# Design review of a minibinder against a hemerythrin family protein

The starting design was a 64-residue minibinder whose two helices lay against a helical surface of a hemerythrin family protein from Cyanophyceae.

Target sequence: MTIAVWRDEYHTGHPEIDQQHQQLFQLVNQIHHLTQSEQPDHAAIYSQLNEFASCAITHFDLEEALMAQHGYPNFAVHCQTHRALVNKVQTLLTKFDQTAETQVAVVTEVLADWMVHHIRGEDRQMIRFFQASNAVEISGSLISTGIERIAELSQA

Starting binder: SKKKKKKKEFKFKIIKEMLKLFKKFKKLFKEIMEENGKFDEDEEEAFEKMKHKMLMAMLDFILA

The two are predicted to dock like this:
């Protein structure tokens, strides 16, 4: 069963971010599916959890680089959210030998919902800032040339 | 130990029930908003952040 269902409204408009979000959805669904087998393959589940953590880190690194590039005011808070999630997945991996597949199944259910609400909340706020920053920069560039000239002349 | 196994089973039962209630809460709240008006963009984003923080707390509980 697919527990992380991709919807068009989750698109941010950044092709790389959107592709990485969809990849993470696919990994969560694959992990959950593996936990539902009559004889779950523990090694396969562990391998896919590691792949999820790796893809999440790569994806968060991209978002953090973009936030730094745009001077996003909530950079620190958003990065803390990213580190907190990665730390939780890494904790699960560290304790994996002591973790039942039913625990992993519940974690993937929570992760699926977490991704939706992170995308719709913090990521959407981030994207809106990038779009507003670009619009102001474009307006600022065209108007700044004229306004700076006018301001320089009128201060006399 | 048998005590630790029973405690783990109890925790997972609690979390599964919390997830069910969380889904029902989201559905009910969406219905209320549709009948009474929409959040503005800032309110919508704050509400999504609240839901995602609740899920982070659930992860903390599962992994503790």
């Amino acid at each position: 069963m697919t527990i992380a269902v991709w919807r068009d409204e989750y698109h941010t408009g950044h092709p790389e971010i959107d592709q990485q979000h969809q990849q993470l959805f696919q990994l969560v669904n694959q992990i959950h599916h593996l936990t539902q087998s009559e004889q779950p393959d523990h090694a396969a589940i562990y391998s896919q959890l590691n792949e999820f953590a790796s893809c999440a880190i790569t994806h968060f690194d991209l978002e953090e680089a973009l936030m730094a590039q745009h001077g996003y005011p909530n950079f620190a808070v958003h990065c803390q959210t990213h580190r907190a999630l990665v730390n939780k997945v890494q904790t699960l991996l560290t304790k994996f030998d002591q973790t039942a597949e039913t625990q992993v199944a519940v974690v993937t259910e929570v992760l699926a919902d977490w991704m939706v609400h992170h995308i719709r909340g913090e990521d959407r706020q981030m994207i809106r800032f990038f779009q507003a920053s670009n619009a102001v920069e474009i307006s600022g560039s065209l108007i700044s040339t004229g306004i700076e000239r006018i301001a320089e002349l009128s201060q006399a | 130990s048998k005590k630790k196994k029973k405690k783990k089973e109890f925790k997972f039962k609690i979390i599964k029930e919390m997830l069910k209630l969380f889904k029902k809460f989201k559905k009910l709240f969406k219905e209320i908003m549709e009948e009474n008006g929409k959040f503005d963009e800032d309110e919508e984003e704050a509400f999504e952040k609240m839901k995602h923080k609740m899920l982070m707390a659930m992860l903390d509980f599962i992994l503790a």

The binder's second helix supplied most of the interface. Its H52, L55, M56, L59 and L63 followed a strip that included target T81, L85, K88, L92, V107, V110 and W114, while its glutamates faced target R120 and R128. The first helix lay alongside, touching target Q103, V106, V110 and D113. All structures and binding effects described here were computed, and none has been tested experimentally.

Each mutant was built from and compared with the reference, the best design up to that point. Mutations always refer to the binder.

1. F22->L with L59->D was predicted to bind far worse. The mutant could not be placed reliably on the target. F22 had been peripheral, whereas L59 had rested against target K88, V107 and V110. Burying a carboxylate there was a plausible cause, though the mutations were not separated.

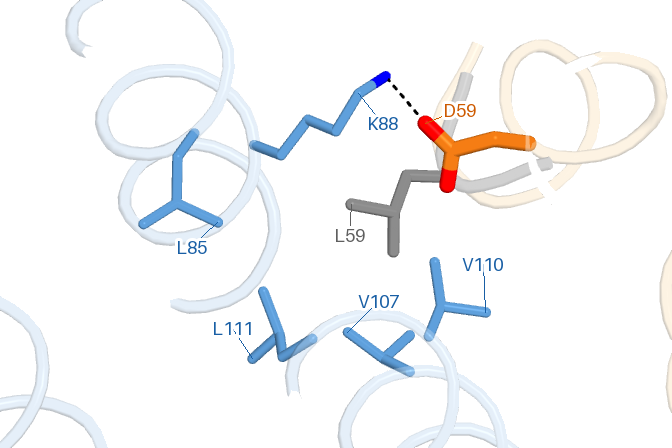
L59->D near target K88, V107 and V110, with the old side chain in gray, the new one in orange and target residues in blue. Dashes in these pictures mark polar contacts in a single prediction; the text follows the consensus of the predictions, so the two can differ.

2. F12->Y was predicted to be harmless but offered no gain, so it was not kept. Both rings lay against target Q103, and the added hydroxyl found no new partner.

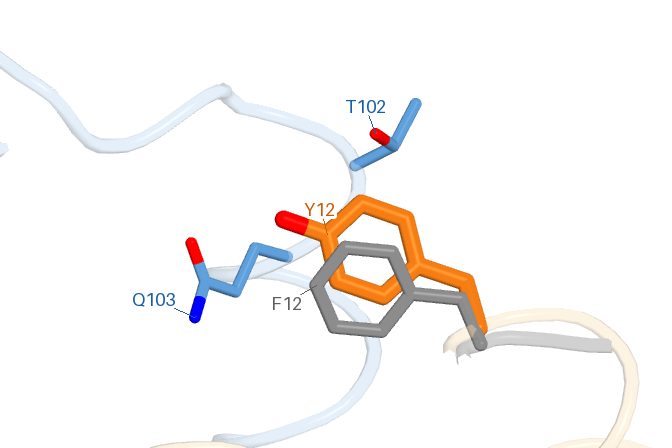
F12->Y beside target T102 and Q103.

3. E41->N and L59->Q together were expected to hurt badly. E41 had touched target R128, and no dependable bound structure emerged to show new contacts. The result suggested that even an uncharged polar group suited the target valines around binder position 59 poorly.

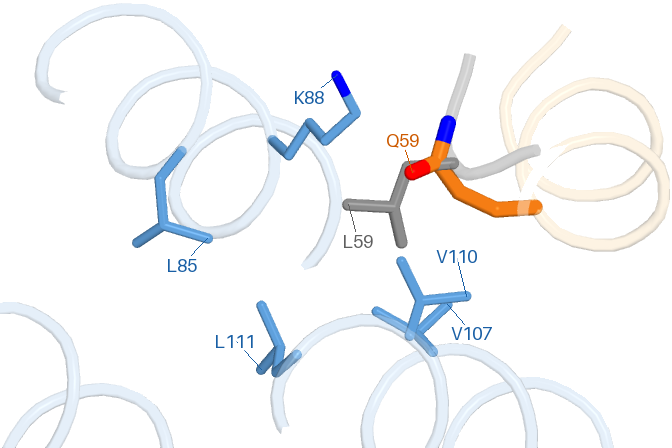
L59->Q among target L85, K88, V107, V110 and L111.

4. K23->M plus L63->H was predicted to be very harmful, leaving the binding geometry uncertain. K23 had only grazed target D113, while L63 had leaned on target K88 and L92. A polar imidazole may have been a poor substitute for that leucine.

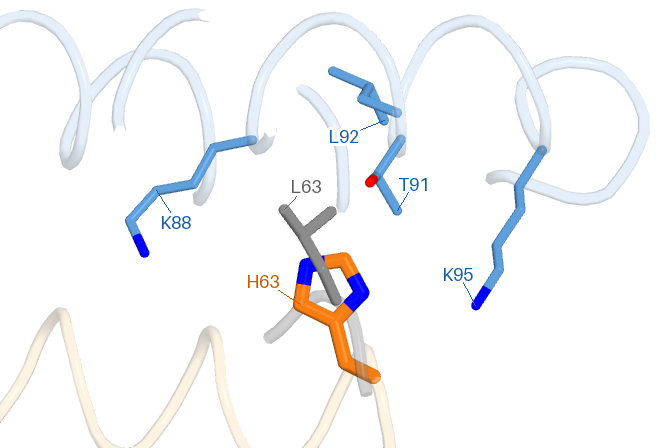
L63->H near target K88, T91, L92 and K95.

5. E48->V left predicted binding about the same and was set aside. Valine gave up the salt bridge to target R120 but lay against target H117, G121 and E122, while some first-helix contacts disappeared. The new packing may have offset those losses.

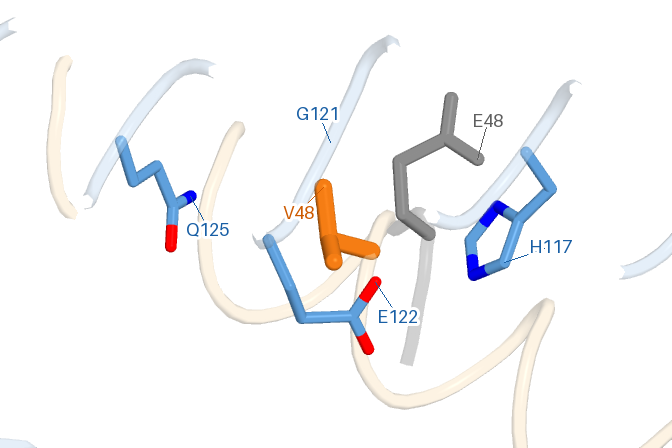
E48->V near target H117, G121 and E122, with the old binder laid onto the new pose.

6. I62->M was expected to make little difference and was not adopted. The side chain moved from target V106 to V107 and V110, apparently an even exchange of hydrophobic surface.

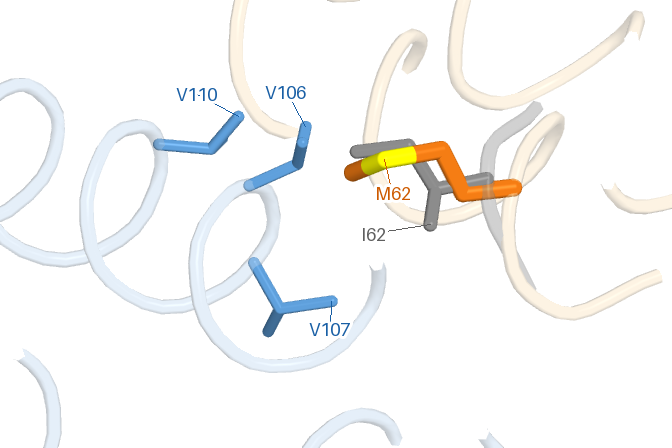
I62->M beside target V106, V107 and V110.

7. E41->K was predicted to be neutral, and the reference stood. Lysine still touched target R128 despite their like charges, perhaps because flexible side chains at the interface edge can keep their charges hydrated.

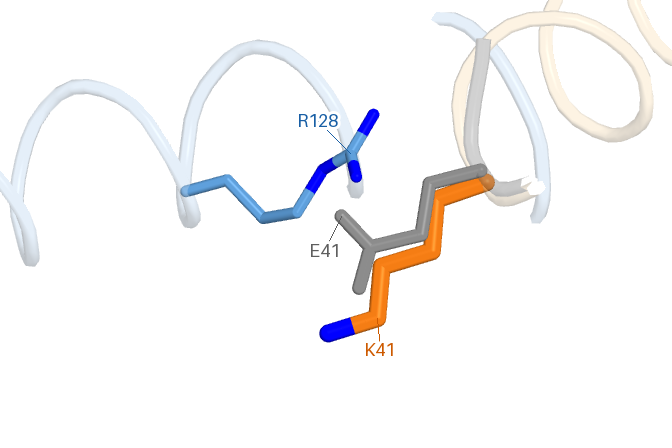
E41->K next to target R128.

8. With F12->H and E45->W, predicted binding was essentially unchanged, and neither was retained. Histidine reached target T102 and V106 as well as Q103. Tryptophan traded the salt bridge with target R128 for contact with G121 and E122, while still touching Q125.

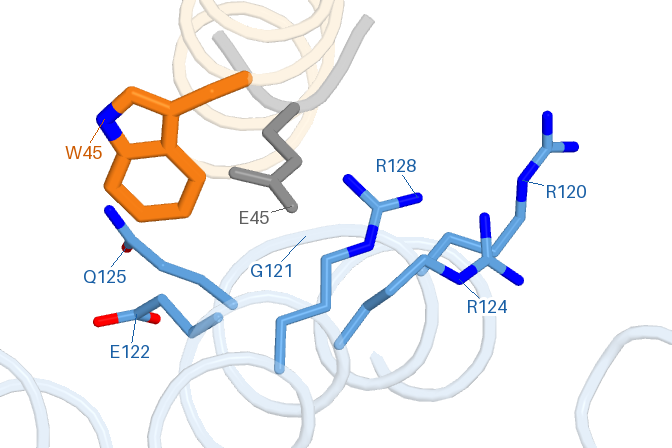
E45->W near target G121, E122, Q125 and R128.

9. M56->F was predicted to bind better and became the reference. Phenylalanine kept the contacts with target A84, L85, K88 and W114 and extended to T81, although binder I62 left target V106. The larger, rigid ring probably filled this mostly nonpolar site more completely.

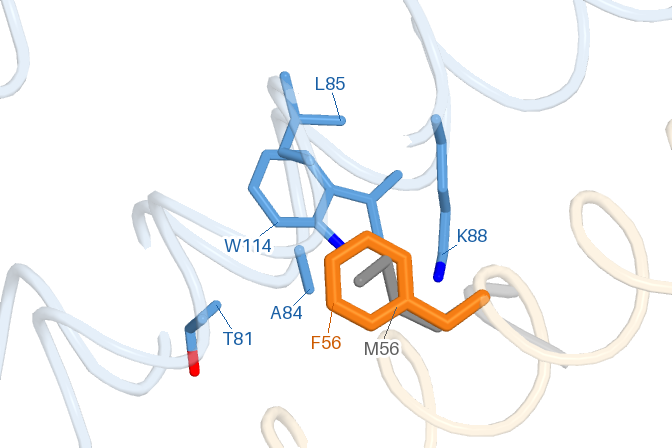
M56->F among target T81, A84, L85, K88 and W114.

10. Combining E45->K, L55->F, D60->N and A64->V was expected to hurt severely. F55 held onto target W114 but lost V110 and D113, and N60 made a hydrogen bond to target K88 in place of a salt bridge. Neither K45 nor V64 made lasting contact, and salt bridges to target R120 and R128 disappeared. No single mutation could be blamed.

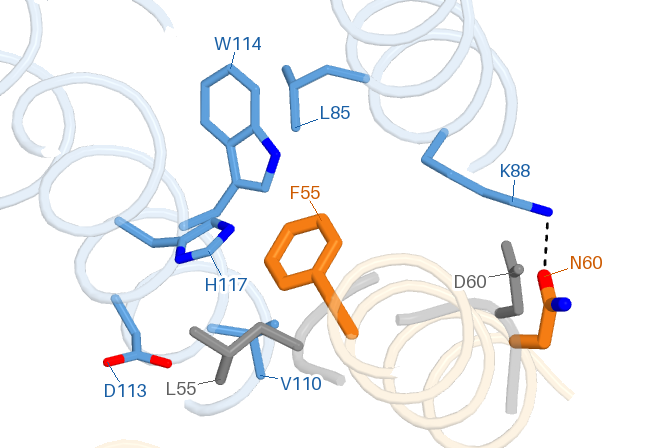
L55->F and D60->N near target K88, V110, D113 and W114.

11. The mutant carrying K8->D and F22->Y was predicted to bind worse. Aspartate lost the hydrogen bond to the backbone of target Q98. Tyrosine made fuller contact with target D113, but binder K26 lost its hydrogen bond to target H117. Either mutation could have been responsible.

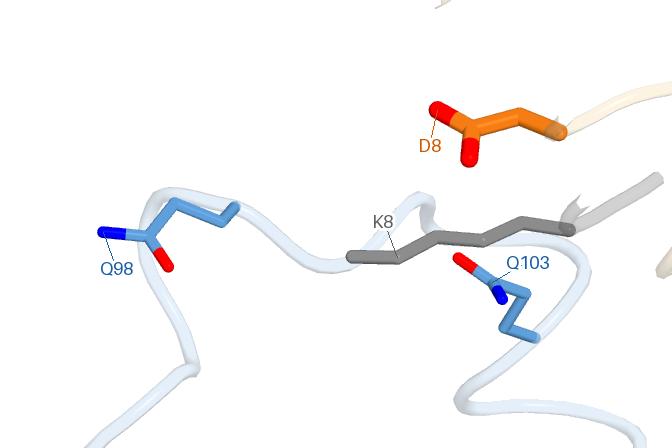
K8->D near target Q98 and Q103.

12. E45->Y with K51->M was expected to help, and both entered the reference. Tyrosine covered target G121, E122 and Q125, giving up the salt bridge to R128, while binder E44 gained bridges to target R124 and R128. Methionine stayed against target H117. Because tryptophan had made similar contacts in mutant 8 without a gain, the ring alone could not be credited.

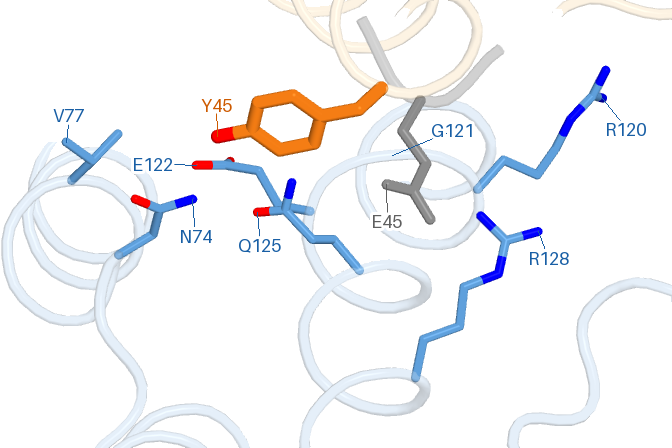
E45->Y near target G121, E122, Q125 and R128.

13. K23->R, K26->T, L59->V and L63->M were jointly predicted to be helpful, and all were carried forward. R23 took over the salt bridge to target D113 from position 26, where threonine now touched target H117. V59 retained target K88 and V110 but not V107, and M63 preserved the leucine's contacts. Binder K30 also paired with target E9, though it approached the like-charged R120. The source of the gain was not isolated.

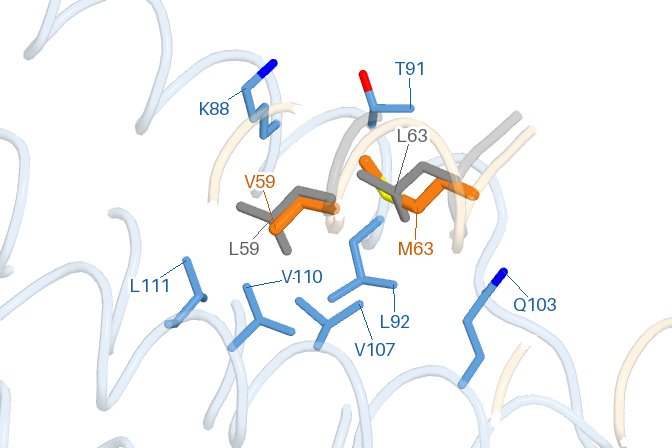
L63->M and L59->V near target K88, T91, L92 and V110.

14. R23->I, E41->K, E48->K and M63->A produced a mutant predicted to bind far worse, with no trustworthy placement. The replaced residues had formed salt bridges to target D113, R128 and R120 and covered T91 and L92. Since E41->K alone had been tolerated earlier, the other mutations or their combination seemed likelier causes.

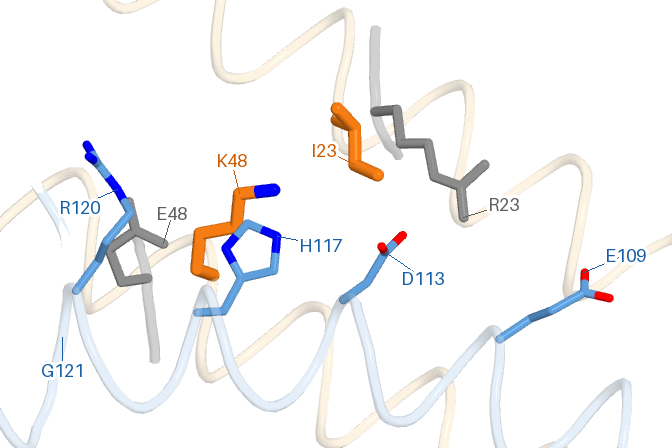
E48->K and R23->I near target D113, H117 and R120, with the mutant laid onto the earlier design's pose.

15. R23->S, E44->D, K49->R and L55->F were predicted to be very harmful as a set. Serine lost target D113, and the shorter D44 lost the bridges to target R120, R124 and R128, although R49 gained one to target E122. F55 kept the leucine's neighbors, but binder M63 lost target K88 and T91. The missing charge pairs probably contributed, and the bulkier ring may have shifted the helix.

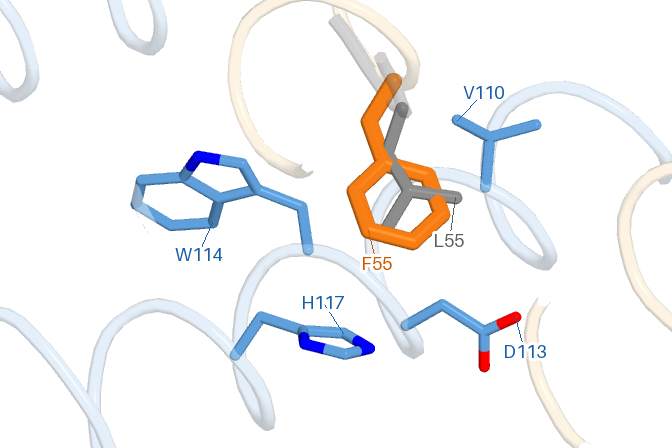
L55->F beside target V110, D113, W114 and H117.

16. L19->M was expected to neither help nor hurt and was dropped. Methionine added target D113 to the existing E109 and V110 contacts, while binder M58 lost target V110, possibly canceling any benefit.

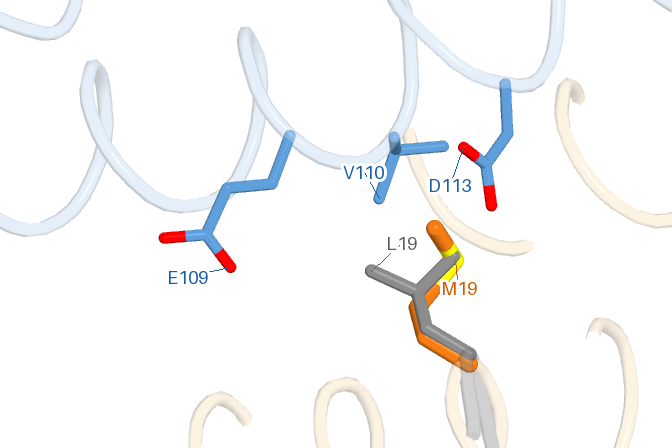
L19->M beside target E109, V110 and D113.

17. Pairing E48->K with V59->A was expected to hurt greatly. Lysine lost the bonds to target H117 and R120, and neighboring salt bridges from binder E41 and E44 broke. Alanine no longer reached target K88 or V110. Charge repulsion and an underfilled hydrophobic site were both plausible causes.

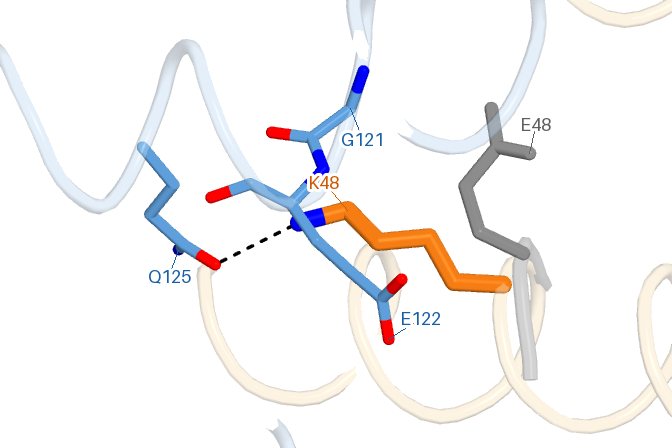
E48->K near target G121, E122 and Q125, with the old binder laid onto the new pose.

18. K8->Q with E48->N was predicted to be harmless, without displacing the reference. Position 8, by now free of the target, merely brushed target Q103 as glutamine. Asparagine kept the hydrogen bond to target H117 and contact with R120 and G121, again suggesting that this position's salt bridge was dispensable.

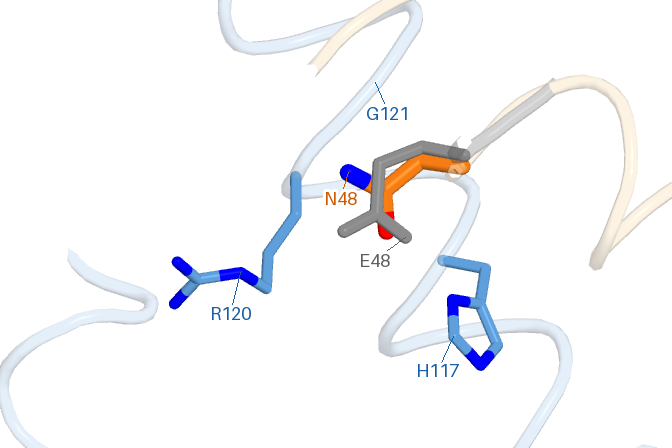
E48->N beside target H117, R120 and G121.

The best design was mutant 13, which carried K23->R, K26->T, E45->Y, K51->M, M56->F, L59->V and L63->M. It was predicted to bind far better than the start, with a confidently modeled interface.

Final binder: SKKKKKKKEFKFKIIKEMLKLFRKFTKLFKEIMEENGKFDEDEEYAFEKMMHKMLFAMVDFIMA

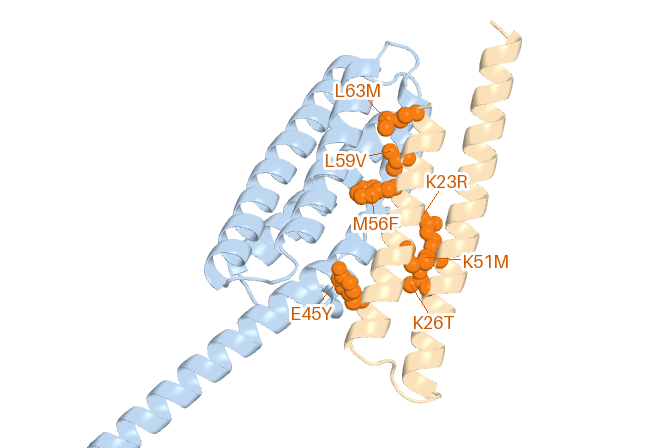
The final complex, with the target in pale blue, the binder in pale orange and side chains that differ from the start as orange spheres.

The predictions favored a hydrophobic face at binder positions 55, 56, 59 and 63, set against target L85, K88, L92, V110 and W114. Phenylalanine at 56 was the only gain traced to a single mutation. Leucine suited 55, leucine or valine suited 59, and leucine or methionine suited 63.

Around that core, the favored design placed binder E44 toward target R120, R124 and R128, and a basic residue, R23, toward target D113. Binder Y45 covered target G121 and Q125, while binder M51 and T26 flanked target H117. Binder positions 12, 19, 41 and 62 tolerated substitution, and 48 accepted neutral residues.

The predictions argued against polar residues or alanine at 59, histidine or alanine at 63, phenylalanine at 55, lysine at 48, and removing several salt bridges at once. Each of those cautions came from mutants with more than one mutation and so remains an inference.